Side-chain changes in a minibinder against elongation factor 1-beta

The starting design is a helical minibinder of 89 residues, set against strands and loops of elongation factor 1-beta from the TACK group of archaea.

Target sequence, possibly one domain of the protein: MAKVLVSMKILPSDVTTDLNLLKKKIEKELPKFASVYKFSEEPIAFGLTALIAHIVIPEEKSGGLDDVEKQLQKIDEISQMETLMVRRV

Starting design: SFSDIGELLAEAEKLLTSKSARRRMRRAAKKIMKKLNEGISEEEFLSELEEVIEELLPEVDTEKSKRKFFLLLGKAKYEFRRVMRKRNQ

Predicted starting complex, target first:
Amino acid sequence: MAKVLVSMKILPSDVTTDLNLLKKKIEKELPKFASVYKFSEEPIAFGLTALIAHIVIPEEKSGGLDDVEKQLQKIDEISQMETLMVRRV
Amino acid sequence: SFSDIGELLAEAEKLLTSKSARRRMRRAAKKIMKKLNEGISEEEFLSELEEVIEELLPEVDTEKSKRKFFLLLGKAKYEFRRVMRKRNQ
């Protein structure tokens, strides 16, 4: 079954945000059809670290990325999201 | 365009409590935006932001506002990366 891998950069809403707790909130809030394949961290500056979530979505799920974005927007600890890459795997 | 960086610096100005501190921040932001438009490296941009922190962070009242000051400047660094990444596409 074909899948889509989405790499999404996520900025926390506070430089003191616990990134391990944020990862868990992301996994819990994702729609059931989506899962996190991998997280990466990218230090930015002044205590700010970006979290990169690599999310797998079934290719046949119409509007799957839009649904993921909507669910993650509910998380108060996220101040900004940017989709970096969408690829078929 | 670096216009989003200008907006982030303007939001950081709002966290300063005195008129003289806000005036100094506006001058620093103007200098930074001029240098961005003339073409500076990411390392030079980070150095300009570090100078802002050194000079103006003491003019921020609360620990919560200091964390936001750091967040806004970190986002400015991130935005620089975004703009430079798009120019290479």

The binder's third and fourth helices gather around F46, in a target loop. The fourth helix also stretches from the target's loop residues S13 to T16 across strands bearing K9, L11, E42, I44 and E82. All structures and outcomes here are computed predictions, and none is measured in an experiment.

Design 1. Binder I53, in the third helix, rests against target F46. Were the binder to carry I53V, how would it fare relative to the starting design? Result: Likely better, and the change is kept. Valine is one carbon smaller and still meets F46. It may fit more comfortably beside the ring, though the contacts show no difference that explains the gain.

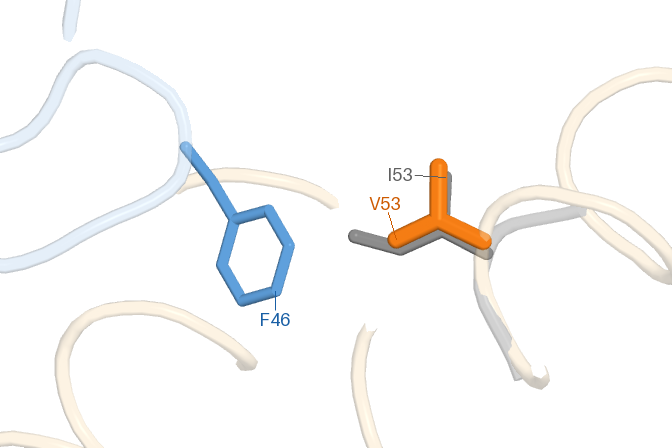
I53V beside target F46, with the old side chain in gray, the new one in orange and the target in blue. In every panel, a dashed line is a polar contact in that particular model; the text counts only contacts that most of the models share.

Design 2. Binder L49, also in the third helix, lies against target F46. Relative to the best design so far, would L49K be expected to raise or lower binding? Result: Lower it sharply, most likely. The binder can no longer be placed on the target with confidence. A charged lysine is probably costly among the nonpolar side chains that receive the phenyl ring.

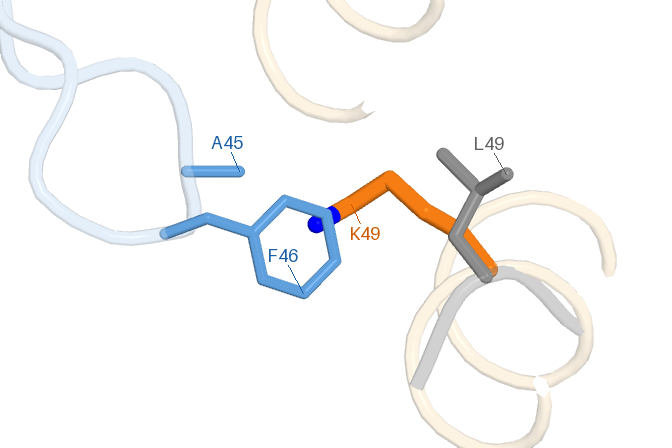
L49K, laid onto the earlier design's pose, with target A45 and F46.

Design 3. Binder D4, in the first helix, has no lasting contact with the target, while F70, in the fourth, touches target V15 and F46. Does D4K+F70L leave the target bound more firmly than the best design so far does? Result: Yes, more firmly by prediction, and both changes join I53V. K4 makes no lasting contact either, and L70 keeps both partners, while binder R82 loses its salt bridge to target E82. A better fit of the smaller leucine is plausible, but neither change is tested alone.

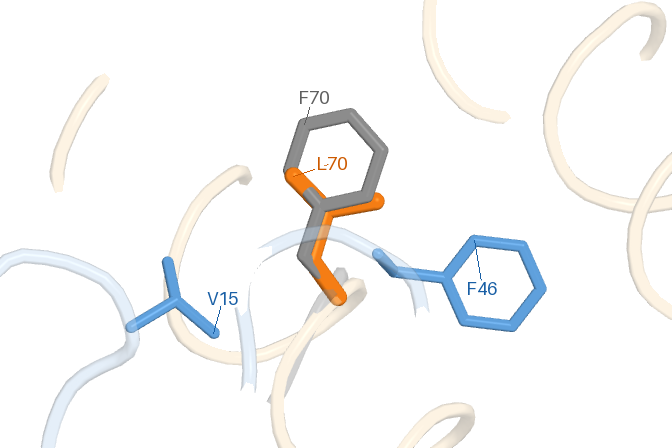
F70L with target V15 and F46.

Design 4. Binder V53 touches target F46. Binder R67, in the fourth helix, lies along target D14, V15 and T16 and forms a salt bridge with D14. How would a binder carrying V53A+R67K fare against the best design so far? Result: Likely far worse. Alanine only grazes F46, and lysine keeps V15 and T16 but loses D14. Either loss could matter, and this design cannot separate them.

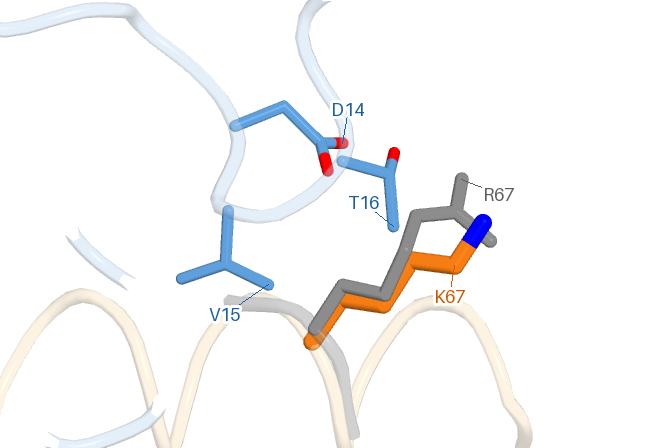
R67K, made together with V53A, beside target D14, V15 and T16.

Design 5. Binder R82, late in the fourth helix, leans on target E82. Would R82M be expected to raise or lower binding relative to the best design so far? Result: Lower it, most likely. Methionine only brushes target E82 and L84, and binder R85 moves its salt bridge from target E82 to E42. A positive side chain probably suits this acidic neighbor better, even without a salt bridge of its own.

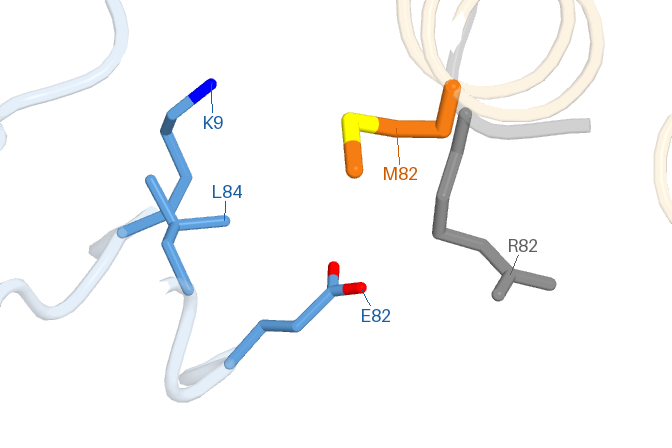
R82M with target K9, E82 and L84.

Design 6. Binder Y78, in the fourth helix, covers target K9, L11 and I44 and hydrogen bonds to target E82. Does Y78L hold the target more firmly than the best design so far? Result: No, the predicted hold is much weaker. Leucine still reaches K9, L11 and I44 but cannot make the hydrogen bond. These strands seem to favor a broad ring with a polar tip, although the parts played by ring and hydroxyl are not separated.

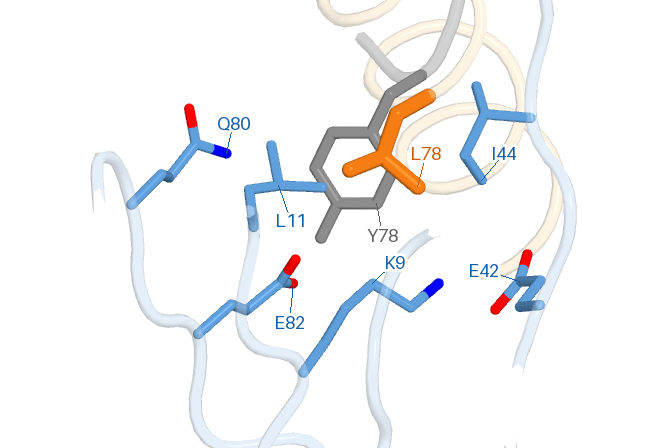
Y78L with target K9, L11, E42, I44, Q80 and E82.

Design 7. Binder R67 pairs with target D14 and touches V15 and T16 in the same loop. Were the binder to carry R67K alone, how would it compare with the best design so far? Result: Likely far worse. Lysine again loses D14, and a new hydrogen bond from binder R81 to the backbone of target P43 does not compensate. Since the charge is unchanged, arginine's longer reach and forked tip probably matter. This change could account for the drop in design 4, leaving the effect of V53A unknown.

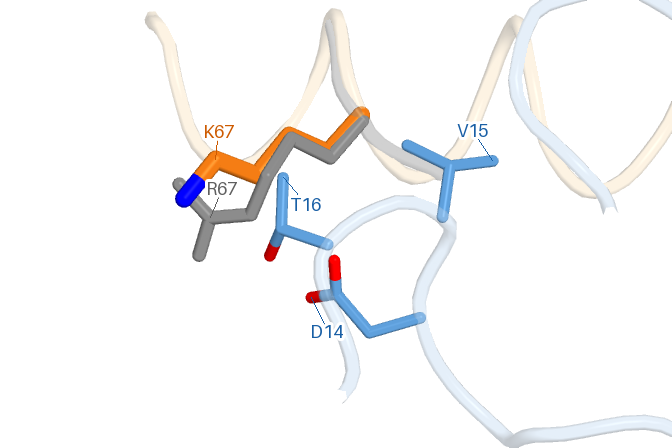
R67K alone, with target D14, V15 and T16.

Design 8. Binder L71, in the fourth helix, sits against target S13 and L48. Relative to the best design so far, should L71F raise or lower predicted binding? Result: Lower it, most likely. Phenylalanine keeps both partners and adds target D14, while binder Y78 gains target Q80 and binder R81 bonds to the backbone of target P43. However, binder R67 no longer lies snugly against D14. The larger ring may crowd that arginine, at a cost the added contacts do not repay.

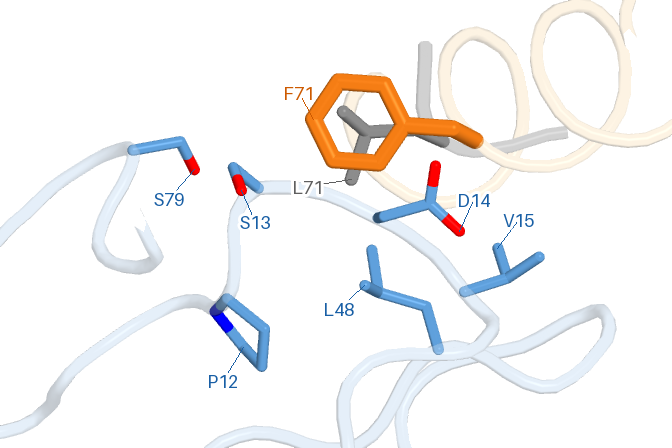
L71F with target P12, S13, D14, V15, L48 and S79.

Design 9. Binder K75, in the fourth helix, rests on target L11. Is the target bound more firmly with K75G than with the best design so far? Result: No, far less firmly, as modelled. Glycine loses L11 and scarcely reaches target L48, though binder L71 picks up target V15. Removing lysine's long hydrocarbon stem probably uncovers L11, and glycine may also loosen the helix.

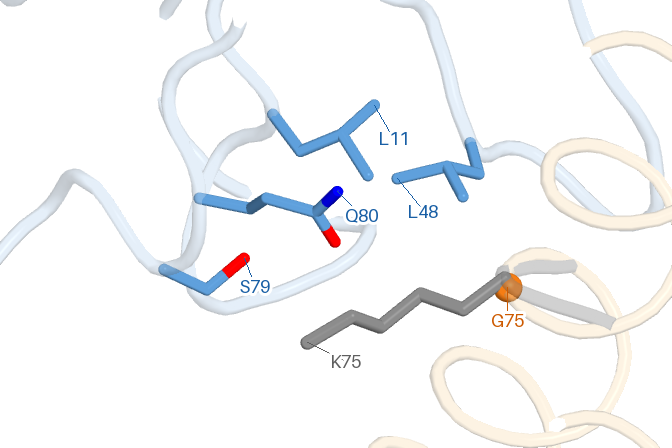
K75G with target L11, L48, S79 and Q80.

Design 10. Binder E50, in the third helix, borders target F46, and binder L71 meets target S13 and L48. How would E50H+L71Q fare relative to the best design so far? Result: Likely much worse. Histidine still touches F46. Glutamine keeps S13 and hydrogen bonds to target S79 and the backbone of target P12, but it loses L48, and binder K75 comes off target L11. The new polar bonds may be a poor trade for nonpolar contact, although the histidine could share the blame.

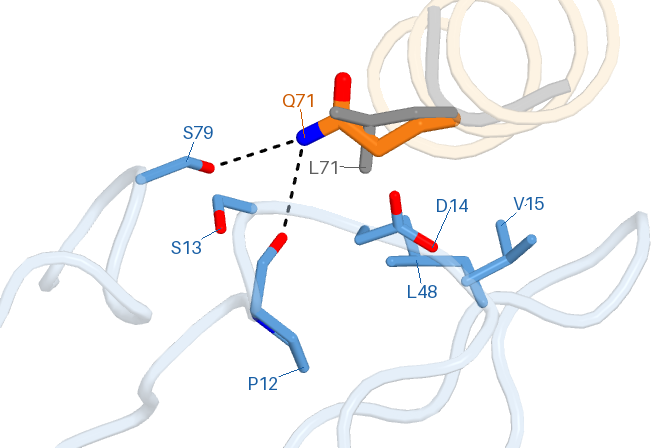
L71Q with target P12, S13, D14, V15, L48 and S79.

Design 11. Binder G74, in the fourth helix, makes only faint contact with target I44, A45, F46 and L48. Would G74W be expected to raise or lower binding from that of the best design so far? Result: Lower it greatly, most likely. No reliable arrangement of the complex emerges. The helix probably passes so close to the target here that tryptophan has no room.

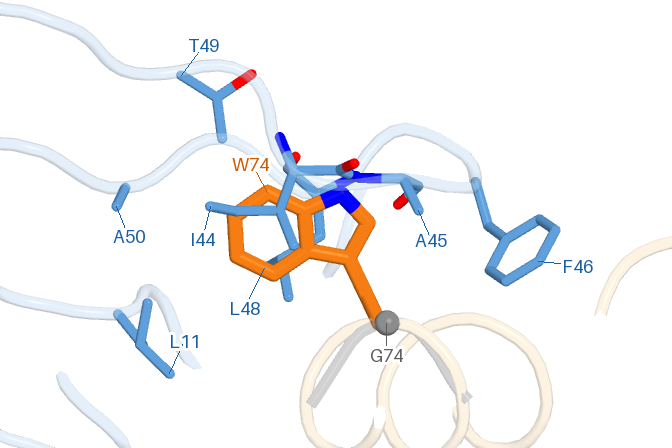
G74W, laid onto the earlier design's pose, with target L11, I44, A45, F46, L48, T49 and A50.

Design 12. Binder L49 is part of the cluster around target F46. Does L49I give a firmer hold than the best design so far? Result: No, the computed hold is weaker. Isoleucine still touches F46, but binder L46 loses its contact with the ring. Branching next to the backbone may shift the cluster, so shape appears to matter here as well as nonpolar character.

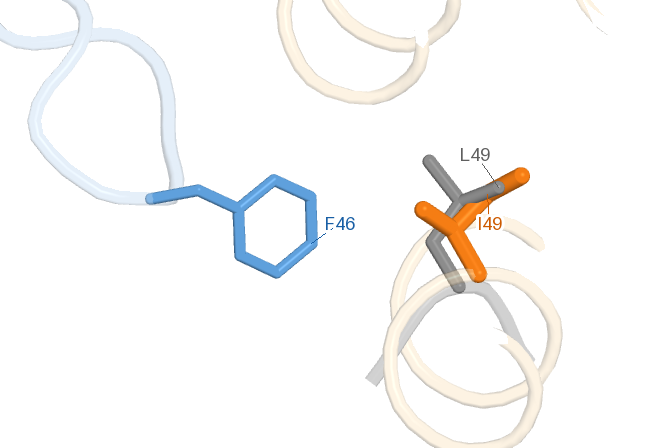
L49I beside target F46.

Design 13. Binder R81, in the fourth helix, forms a salt bridge with target E42. Were the binder to carry R81Y, how would it fare? Result: Likely on par with the best design so far, and the change is not kept. Tyrosine gives up the bridge and just skims target K9, while binder K77 loses its hydrogen bond to the backbone of target I44. The bridge seems to be worth little, as is common for charge pairs exposed to water.

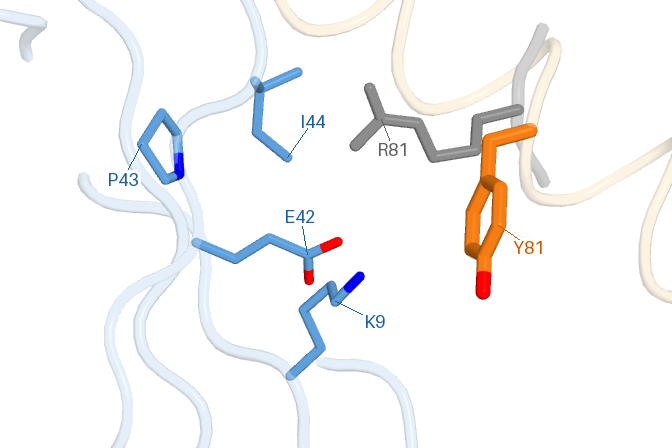
R81Y with target K9, E42, P43 and I44.

Design 14. Binder G74 lightly touches target I44, A45, F46 and L48. Relative to the best design so far, would G74L be expected to raise or lower binding? Result: Lower it steeply, most likely. As with tryptophan, the binder's placement becomes uncertain. That the smaller leucine also fails suggests that having no side chain is what lets the helix lie close to the target.

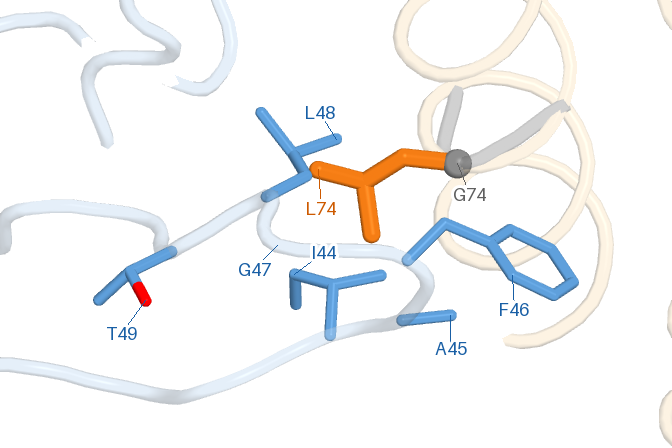
G74L, laid onto the earlier design's pose, with target I44 through T49.

Design 15. Binder R85, near the end of the fourth helix, forms a salt bridge with target E82 but sits near the positive target K9. Does R85E leave the target bound more firmly than the best design so far does? Result: No, about as firmly by prediction, so R85 stays. Glutamate makes no lasting contact with the target. Arginine's attraction and repulsion may roughly cancel, so that losing both changes little.

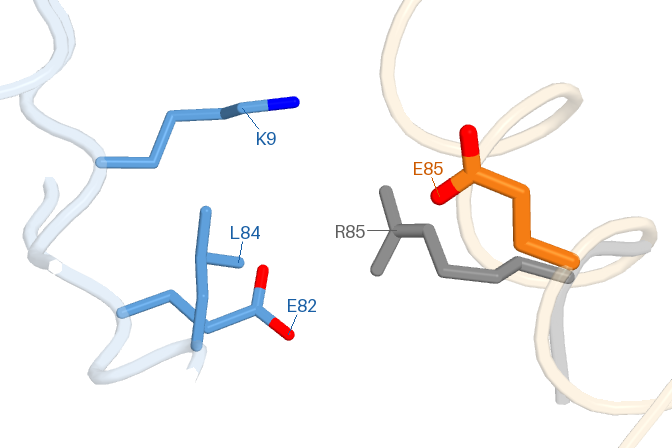
R85E with target K9, E82 and L84.

Design 16. Binder L70 lies against target V15 and F46. How would a binder with L70I compare with the best design so far? Result: Likely far worse. Isoleucine keeps both partners, binder L71 gains V15, and binder R81 bonds to the backbone of target P43, so the contacts do not explain the drop. Unlike leucine and the original phenylalanine, isoleucine branches beside the backbone, which may sit poorly in this part of the helix.

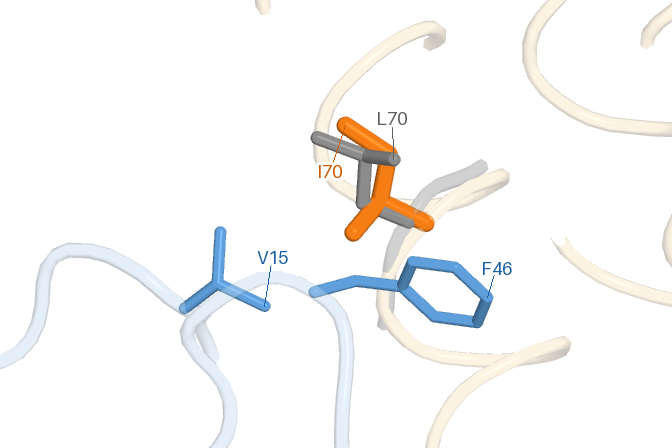
L70I with target V15 and F46.

Design 17. Binder K77, in the fourth helix, lies over target I44 and A45 and hydrogen bonds to the I44 backbone. Would K77R be expected to raise or lower binding relative to the best design so far? Result: Neither; binding likely stays about the same, and K77 remains. Arginine repeats lysine's contacts, while binder R81 gains a bond to the backbone of target P43 and binder L46 slips off target F46. Either long, positive hydrogen bond donor seems to serve here.

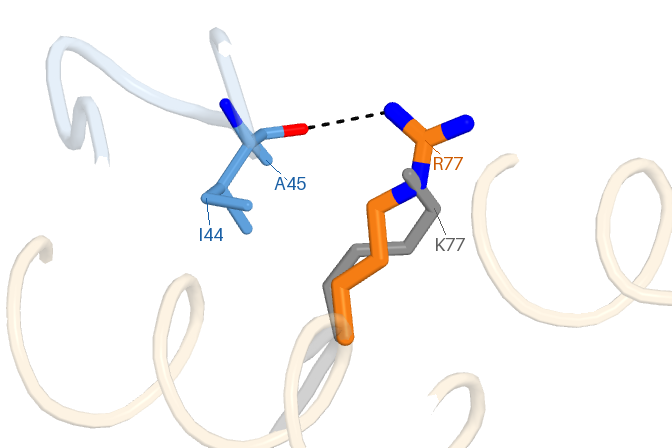
K77R with target I44 and A45.

Design 18. Binder R81 pairs its charge with target E42. Does R81Q leave the target bound more firmly than the best design so far does? Result: Yes, predicted binding is firmer, and the change is kept. Glutamine only brushes target E42 and I44, while binder Y78 now settles against target Q80 and E82. Tyrosine at 81 also drops the bridge but brings no gain, so the benefit may come from a smaller neighbor giving Y78 room.

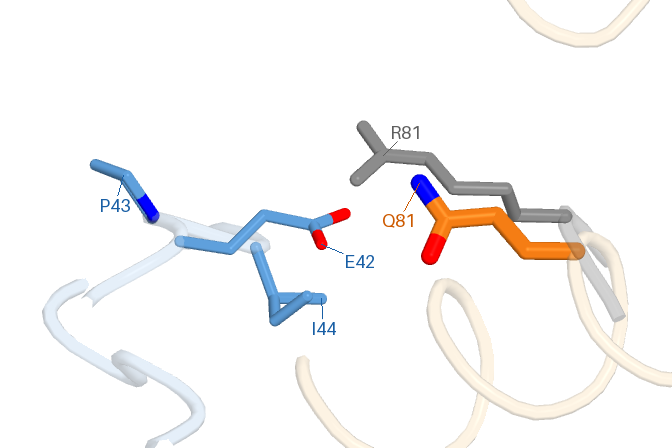
R81Q with target E42, P43 and I44.

The best design overall carries D4K+I53V+F70L+R81Q. It is predicted to bind far better than the starting design, and its interface is modelled with confidence.

Final design: SFSKIGELLAEAEKLLTSKSARRRMRRAAKKIMKKLNEGISEEEFLSELEEVVEELLPEVDTEKSKRKFLLLLGKAKYEFQRVMRKRNQ

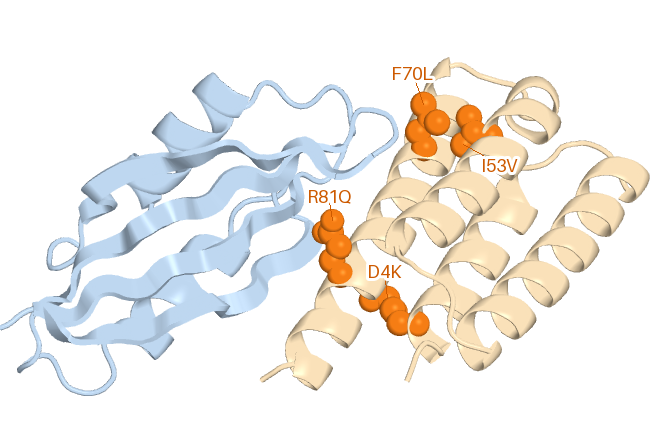
The whole final complex, with the target in pale blue, the binder in pale orange and the side chains changed by D4K+I53V+F70L+R81Q as orange spheres.

What does this target want from a binder? The predictions favor a closely fitted, mostly nonpolar cradle for target F46, built from binder L46, L49, E50, V53, L70 and L73. Valine is preferred to isoleucine at 53, and leucine to isoleucine at 49 and 70. Along the binder's fourth helix, they favor arginine at 67 to reach target D14, leucine at 71 against target S13 and L48, and glycine at 74. Binder position 75 does best with lysine over target L11, 78 with tyrosine across the strands and bonded to target E82, and 82 with arginine beside that same glutamate.

There is more freedom at binder position 77, which takes lysine or arginine, and at 85, which tolerates a reversed charge. At 81, glutamine is favored over a salt-bridging arginine. The predictions argue against lysine at 49, bulk at 74, phenylalanine at 71, and shorter replacements at 67, 75 and 78. Near target F46 and D14, even a swap that preserves size or charge can weaken predicted binding.